Mutations in a nanobody designed against a MaoC domain dehydratase

The target is a MaoC domain protein dehydratase from Acidobacteriaceae, possibly one domain of the full protein.

Target sequence: MNLYRWPDIHLGLAHSFEAVFTEQMTKNFAELSGDINPLHVDAEYAAAAGFASPVIFGLMSSALYSQLAGVYLPGKYALLQGIDLDFNAPCFVGEVLTVKGEVTFMTEAYHRFEAKASIRKKDGKLVSKATLRIGFHGE

Starting nanobody, numbered sequentially like the target rather than by an antibody scheme: QVQLQESGGGLVQAGGSLRLSCKASGITFIISDMTWYRQAPGKERELVALIFSDGFINTVDSVKGRFTISRDNVQNTVYLEMNNLKPEDTAVYYCNAEILGSWAEYWGQGTQVTVSS

Structure prediction before any mutation:
């Protein structure tokens, strides 16, 4: 858990981490979200649509951007105020994913910054990219 | 003008070593994520190793323990130390730089590595 406060923030400040999703996490997300689309939960349906296995929900993998903001960049004092997402490729249970984020814009008047971030597979394939708008609670 | 200039390729016997260099100019190197790719004849370009601006390193399993990526932010240069080279390492090696702030990506021209048996 990082403890960055506004004075610690500068352009180019970055963080990266790895994550792997399990089948149980997919079941939990389906229950949490109510999204039971067979693309995510039915192997035969996914295969018929041309995928090797059920596709990880786009918003499930994007929960890693919430981890980026709330744990690392800036961490404990974060208030995630907005996010723009672009989905580039599917990912699957068991794949090692790398999240990288970097502070790319700052607004001193409101103690807010933008971070641009990506999720990639081990072979470098881009899964998604995001722009996060981040403030600090109590400011 | 952005330039990535690879060097250090060549012909080497199996079991030998090479050090590839990629010198960057025209970009803000310290915020760049640097990657080595390779492409063998008739194959797709594949990632070999990367080093992010935050120091994170990923090296693919096929070269793990033999190849080491590093960066020198003073000389604006990324390196690939290649040890215990095998004929299957024969490829053109490309330097890649990525800057998240602009979603920009840049490629070098490549350097040939040939490993003889």
């Amino acid at each position: 858990m990082n403890l960055y406060r506004w004075p610690d923030i500068h352009l180019g400040l970055a963080h990266s981490f790895e994550a792997v999703f399990t089948e149980q996490m997919t079941k939990n997300f389906a229950e949490l979200s109510g999204d039971i689309n067979p693309l995510h939960v039915d192997a035969e349906y996914a295969a018929a649509a041309g995928f090797a296995s059920p596709v990880i929900f786009g918003l499930m993998s994007s929960a890693l951007y919430s981890q980026l903001a709330g744990v690392y960049l800036p961490g404990k004092y974060a208030l995630l105020q907005g996010i723009d997402l672009d989905f580039n490729a599917p990912c699957f249970v068991g794949e090692v994913l790398t999240v990288k984020g970097e502070v790319t814009f700052m607004t001193e008047a409101y103690h807010r910054f933008e971070a641009k971030a990506s999720i990639r597979k081990k072979d470098g394939k881009l899964v998604s990219k995001a722009t996060l708008r981040i403030g600090f609670h109590g400011e | 003008q952005v330039q990535l200039q690879e060097s250090g390729g060549g012909l080497v016997q199996a079991g030998g070593s090479l050090r590839l260099s990629c010198k960057a100019s025209g970009i803000t190197f310290i915020i760049s994520d640097m990657t080595w790719y390779r492409q063998a004849p008739g194959k797709e370009r594949e990632l070999v190793a990367l080093i992010f601006s935050d120091g994170f390193i990923n090296t693919v399993d096929s070269v793990k323990g033999r190849f080491t990526i590093s960066r020198d932010n003073v000389q604006n240069t990324v390196y690939l130390e290649m040890n215990n080279l095998k004929p299957e390492d024969t490829a053109v090696y490309y330097c890649n730089a990525e800057i998240l702030g602009s979603w920009a990506e840049y490629w070098g021209q490549g350097t040939q590595v040939t490993v003889s048996s």

Every structure and binding effect described here is computed, and none is measured.

What does p.Phe52Gln, in the binder's CDR2, do to the starting design? It is predicted to impair binding severely. Phe52 rests against Ser16, Thr98 and Lys100 on the target's strands, whereas the glutamine variant cannot be placed reliably. A flexible amide is probably a poor substitute for a broad ring on this surface. The starting nanobody remains the working design.

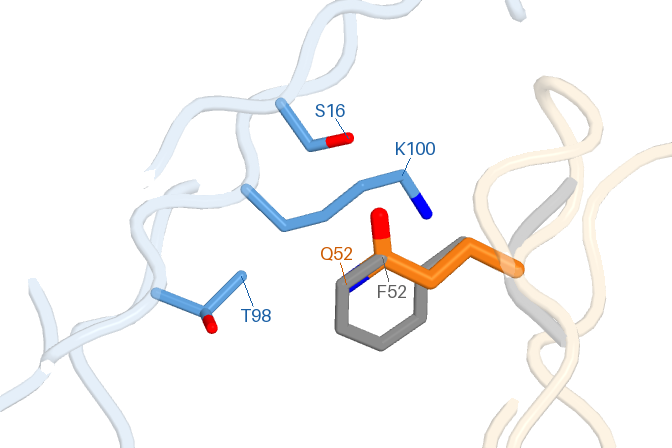
The p.Phe52Gln variant laid onto the earlier pose beside target Ser16, Thr98 and Lys100, with the old side chain gray, the new one orange and target residues blue. Throughout, dashed lines are the polar contacts of just the one model drawn; a bond that most other predictions lack is treated as absent in the text.

How does p.Gly101Asp in CDR3 fare? It is predicted to improve binding. Gly101 offers only a backbone hydrogen bond to the target's Lys116. Aspartate keeps that bond and adds contact with the target's Thr104, which may explain the gain, as no new salt bridge appears. This variant becomes the working design.

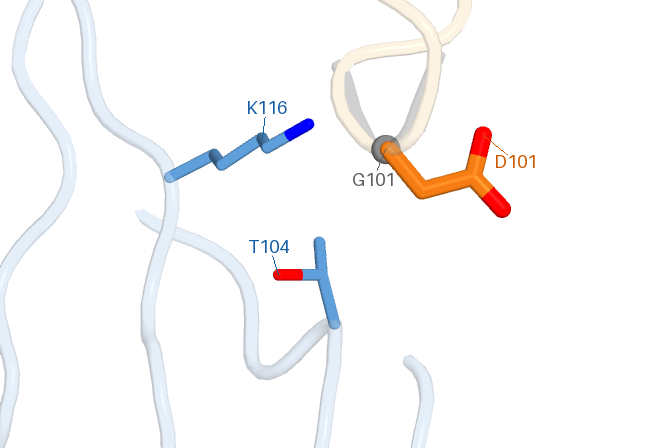
The p.Gly101Asp mutation with target Thr104 and Lys116.

What follows from pairing p.Ile31Val in CDR1 with p.Ser53Asp in CDR2? The pair is computed to be unfavorable. Ile31 only grazes the target's Gly12 and Glu102, and valine makes no lasting contact. Asp53 turns serine's hydrogen bond with target Lys100 into a salt bridge, but also brings negative charge near target Glu102. Binder Asp33 gains contact with Lys100, while binder Asp54 loses target His15. Repulsion may outweigh the bridge, though neither mutation is tested alone. Both are dropped.

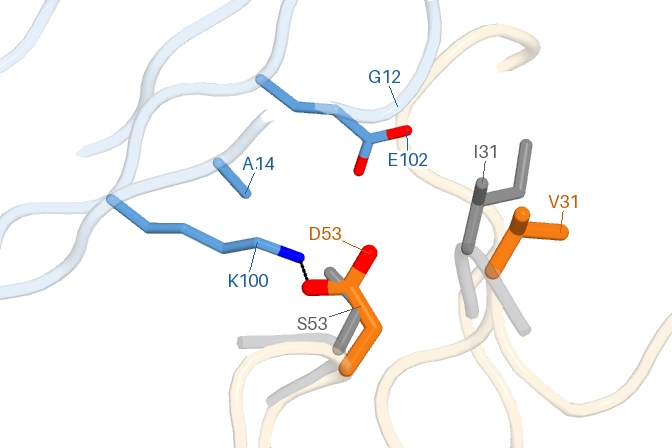
The p.Ser53Asp and p.Ile31Val mutations with target Gly12, Ala14, Lys100 and Glu102.

What about p.Ile31Trp together with p.Thr59Gln in CDR2? The calculation disfavors this variant. Tryptophan reaches the target's Leu11 and Gly12, and Gln59 brushes target Lys122 as lightly as threonine does. Meanwhile binder Phe52 loses its contact with target Ser16. A gain at the edge may come at the expense of the central fit, and the working design stays as it is.

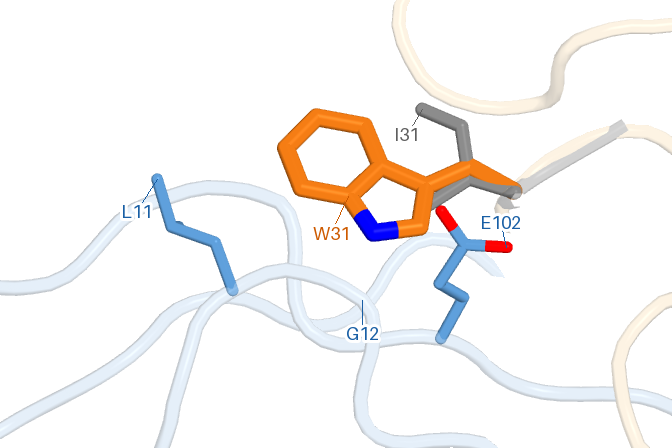
The p.Ile31Trp mutation with target Leu11, Gly12 and Glu102.

How is the combination of p.Ile31Tyr and p.Phe52Glu judged? It is predicted to be very damaging. No dependable binding mode emerges, so new contacts cannot be assigned. Glutamate might seem a natural partner for target Lys100, but it removes the ring that also covers Ser16 and Thr98. That echoes the glutamine result, although Tyr31 may contribute too. Neither mutation is kept.

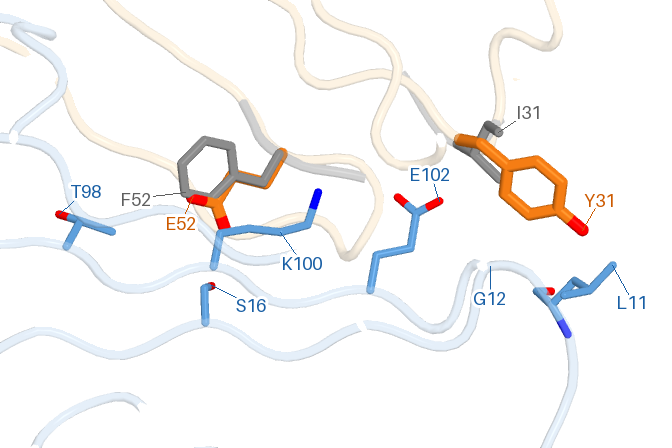
The p.Phe52Glu and p.Ile31Tyr variant laid onto the earlier pose, with target Leu11, Gly12, Ser16, Thr98, Lys100 and Glu102.

What happens when p.Ile31Arg accompanies p.Asp54Gln in CDR2? The pair is computed to be highly unfavorable and is discarded. Asp54 lies against the target's Ala14 and His15 and hydrogen bonds to both the backbone and side chain of Ser16. Gln54 meets Gly12 instead, Arg31 finds no stable partner, and the nanobody shifts.

In the shifted pose, the binder's Leu47, Phe52 and Ser53 lose their links to target Asp123, Thr98 and Lys100, respectively. Binder Tyr37 now touches target Asp123 and Gly124, and binder Asp33 approaches the like-charged target Glu102. The short aspartate may help hold CDR2 in register, but the two mutations share the result.

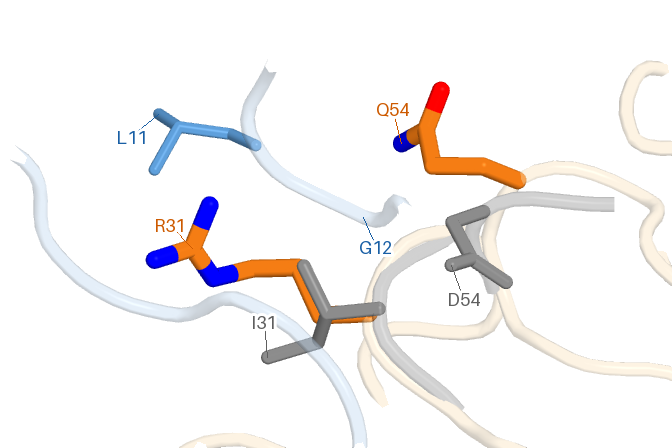
The p.Asp54Gln and p.Ile31Arg mutations near target Leu11 and Gly12, with the old binder laid onto the new pose.

What is the effect of p.Phe52Tyr? It is strongly disfavored by the calculation and is not adopted. Tyrosine retains the ring that faces target Ser16, Thr98 and Lys100, yet the modelled complex becomes uncertain. The extra hydroxyl may be hard to accommodate among the present neighbors, but the contacts do not establish a cause.

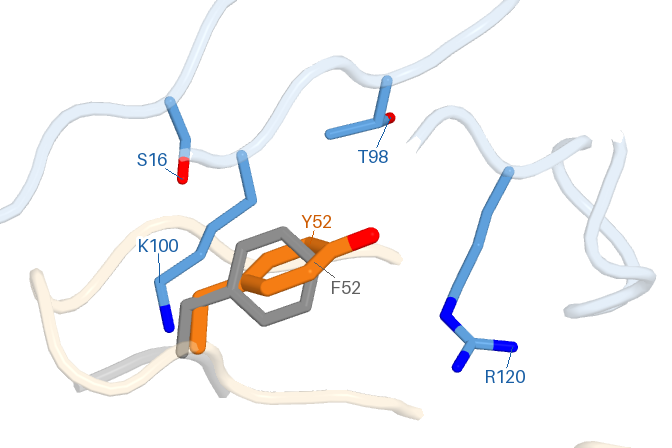
The p.Phe52Tyr mutation with target Ser16, Thr98, Lys100 and Arg120.

How do p.Leu100Ile and p.Trp103Tyr, both in CDR3, perform together? They are predicted to impair binding greatly. Binder Leu100 leans on the target's Lys100 and Lys116, and Trp103 covers its Lys116, Lys129 and Ala130. The variant has no trustworthy pose. Different branching and a smaller ring could each spoil the fit against the long hydrocarbon stems of these lysines. Leucine and tryptophan stay.

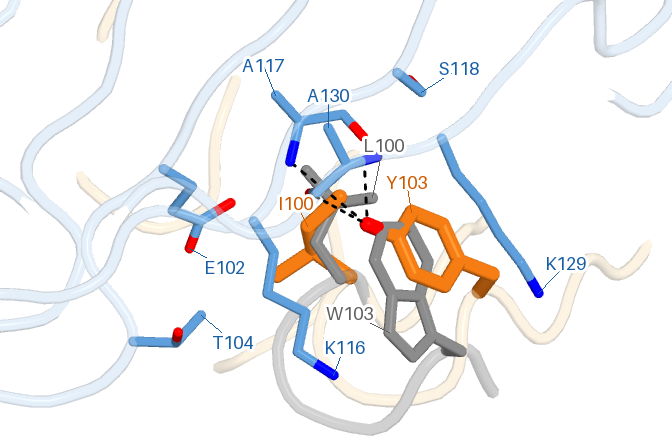
The p.Trp103Tyr and p.Leu100Ile mutations with target Glu102, Thr104, Lys116, Ser118, Lys129 and Ala130.

Where does p.Asp54Tyr lead? It is predicted to be severely damaging, leaving the binder's position unresolved, and is rejected. A bulky phenol probably cannot reproduce aspartate's close hydrogen bonds to target Ser16 while fitting beside Ala14 and His15. This single mutation supports the idea that position 54 needs a compact hydrogen bond acceptor.

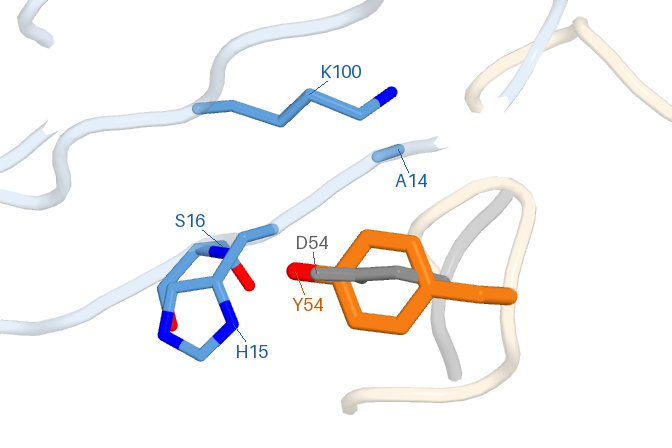
The p.Asp54Tyr variant laid onto the earlier pose, with target Ala14, His15, Ser16 and Lys100.

What comes of p.Glu98Ala with p.Leu100His in CDR3? The calculation disfavors the pair. Alanine gives up Glu98's salt bridge to target Arg120 and makes no consistent contact in return. Histidine still touches target Lys100 but exchanges Lys116 for Glu102. Either loss could matter, and the working design is unchanged.

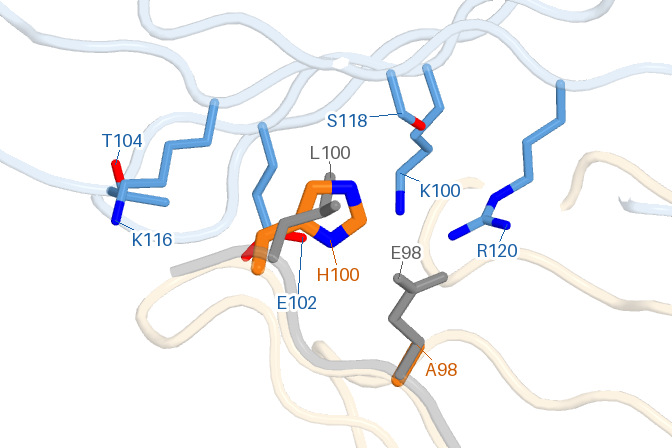
The p.Leu100His and p.Glu98Ala mutations with target Lys100, Glu102, Lys116 and Arg120.

And p.Leu100His on its own? It is computed to be very unfavorable, with no reliable docking, and is set aside. The small polar ring may replace leucine poorly between target Lys100 and Lys116. The penalty is larger than when Ala98 accompanies it, which the contacts do not explain, so the previous result cannot simply be blamed on the lost salt bridge.

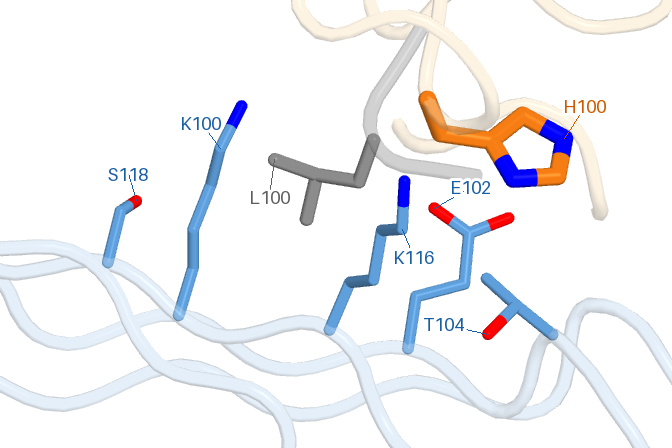
The p.Leu100His mutation with target Lys100, Glu102, Thr104, Lys116 and Ser118.

What does p.Phe56Leu in CDR2 do? It is predicted to impair binding sharply. Phe56 spreads across the target's Ser16, Glu18 and Thr98, while the leucine variant yields no convincing complex. Hydrophobicity alone seems insufficient, and the ring's flat area is probably what suits these strands. Phenylalanine is retained.

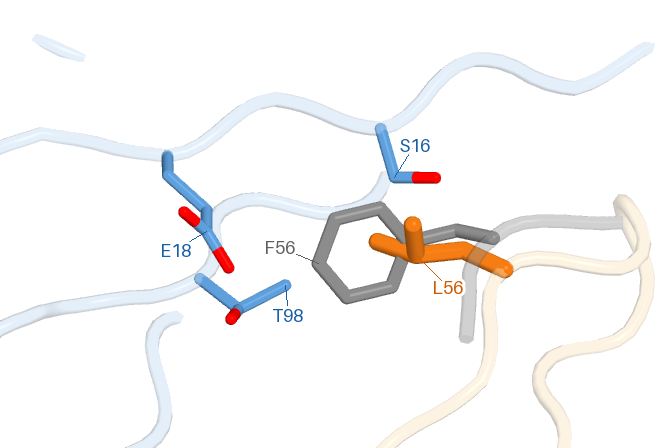
The p.Phe56Leu mutation with target Ser16, Glu18 and Thr98.

How does the design respond to p.Ser53Ala? The mutation is heavily disfavored by the calculation. It removes only a hydroxyl, but that group hydrogen bonds to target Lys100, and without it the pose is uncertain. This small polar contact appears important, so serine stays.

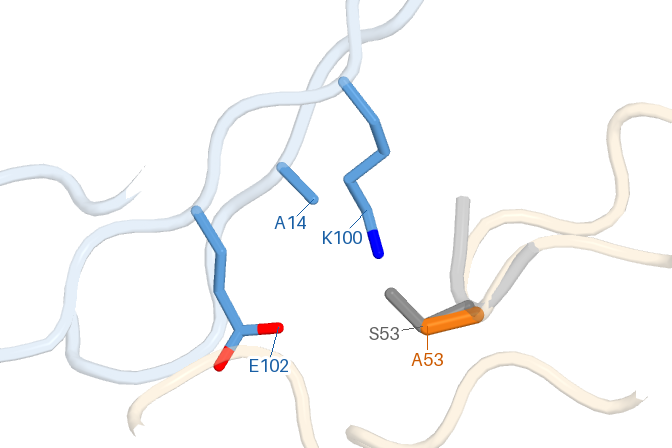
The p.Ser53Ala variant laid onto the earlier pose, with target Ala14, Lys100 and Glu102.

What is the outcome of p.Glu98Trp? It is predicted to be highly damaging and is not carried forward. Tryptophan cannot form glutamate's salt bridge with target Arg120, and it adds considerable bulk. Since no dependable pose results, lost charge and crowding cannot be told apart.

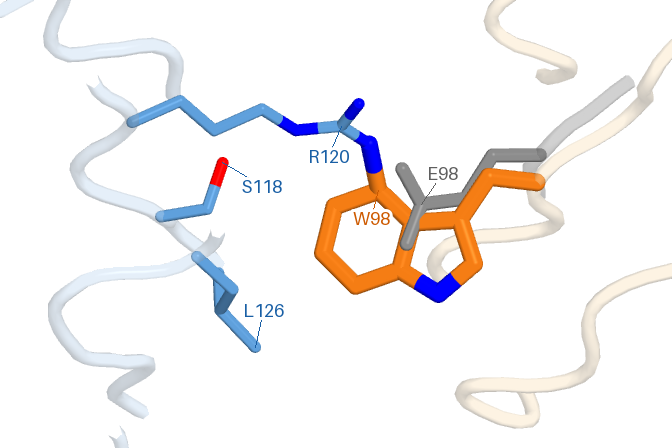
The p.Glu98Trp mutation with target Ser118, Arg120 and Leu126.

How does p.Leu100Arg compare with the working design? It is computed to be far less favorable, and the binder cannot be positioned with confidence. Arginine puts a positive charge where leucine lies against the target's Lys100 and Lys116, making repulsion a plausible cause. The mutation is dropped.

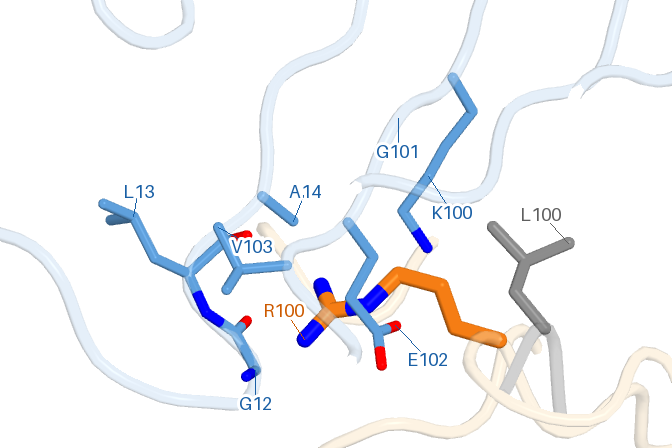
The p.Leu100Arg variant laid onto the earlier pose, with target residues including Ala14, Lys100 and Glu102.

What results from p.Ser53Thr plus p.Asn58Lys in CDR2? The pair is predicted to impair binding severely, and no credible pose remains. Threonine keeps a hydroxyl, but its methyl could disturb the bond to target Lys100. Asn58 touches target Lys122 and hydrogen bonds to its backbone, whereas lysine would bring a like charge to that loop. Either could be responsible, and neither is kept.

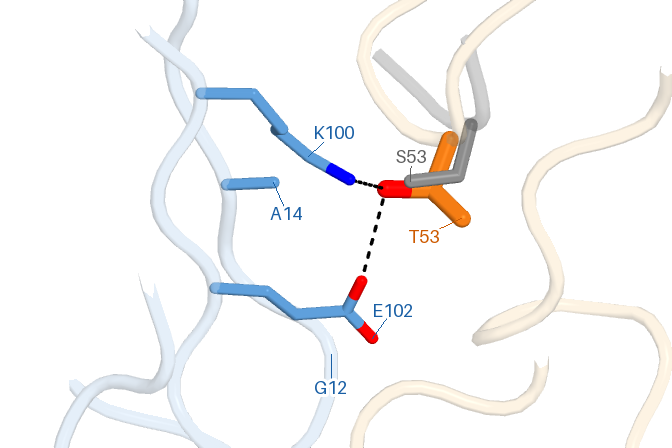
The p.Ser53Thr mutation with target Gly12, Ala14, Lys100 and Glu102.

What if p.Phe52Tyr is combined with p.Leu100Tyr? The combination is predicted to be advantageous. Tyr52 keeps contact with target Thr98 and Lys100 but loses Ser16. Binder Tyr100 preserves leucine's contacts with target Lys100 and Lys116, extends to Ala117 and Ser118, and hydrogen bonds to Ser118. Binder Asp33 also gains contact with target Lys100, and binder Trp103 with Ser118.

Because p.Phe52Tyr alone is strongly disfavored in the same background, Tyr100 evidently changes its effect, perhaps by giving CDR3 a broader hold. Tyr100 is never tested alone, so whether Tyr52 helps is unknown. Both enter the working design.

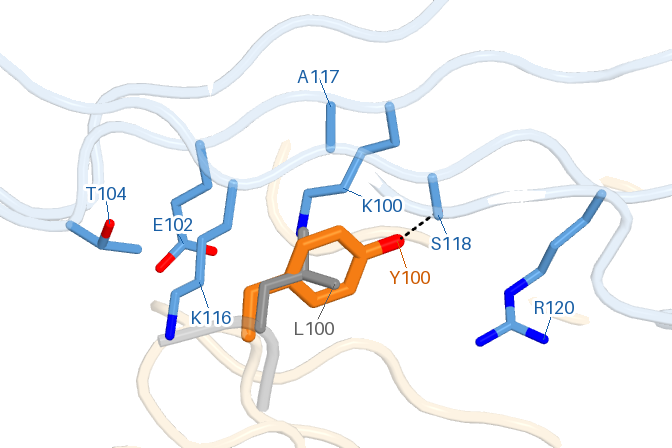
The p.Leu100Tyr mutation with target Lys100, Lys116, Ala117 and Ser118.

What does p.Ser32Pro in CDR1 change? It is favored by the calculation. Neither serine nor proline makes lasting contact with the target. However, binder Ser53 gains a hydrogen bond to target Glu102, even as binder Asp33 comes near that like charge. Proline restricts the backbone and may act indirectly by positioning its neighbors. The mutation is kept.

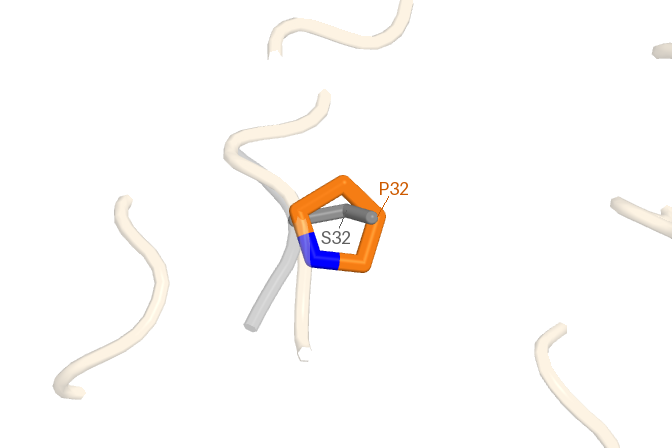
The p.Ser32Pro mutation, with no target residue close enough to be drawn.

The best design overall carries p.Ser32Pro, p.Phe52Tyr, p.Leu100Tyr and p.Gly101Asp. It is predicted to be far more favorable than the start, with a confidently modelled interface.

Final sequence: QVQLQESGGGLVQAGGSLRLSCKASGITFIIPDMTWYRQAPGKERELVALIYSDGFINTVDSVKGRFTISRDNVQNTVYLEMNNLKPEDTAVYYCNAEIYDSWAEYWGQGTQVTVSS

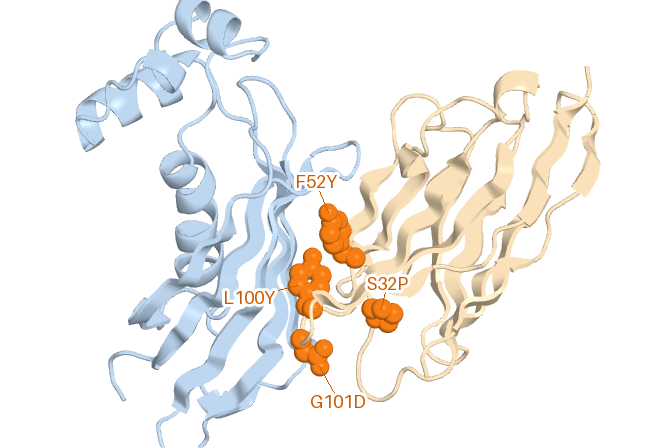
The whole final complex, with the target pale blue, the binder pale orange and the side chains that differ from the start as orange spheres.

For this target, the predictions favor aromatic rings laid across the strands and lysine stems, secured by precise polar contacts. In the binder's CDR2, that means a ring at 52 over target Thr98 and Lys100, Phe56 over Ser16, Glu18 and Thr98, a small serine at 53 bonding to Lys100 and Glu102, and a compact aspartate at 54 bonding to Ser16. In CDR3, they favor Tyr100 reaching target Ser118, Asp101 beside Thr104, and retention of Trp103 across Lys116 and Lys129. Salt bridges from binder Asp33 and Glu98 to target Lys100 and Arg120 persist, as does Asn58's bond to the Lys122 backbone, while Pro32 seems to help from behind the interface.

The predictions argue against removing the rings at binder positions 52 and 56, replacing Ser53, enlarging Asp54 or Glu98, and putting histidine or arginine at 100. No variant altered at 31 is favored, though each carries a second mutation. Tyrosine at 52 is favored only alongside Tyr100, so those two positions are best judged together.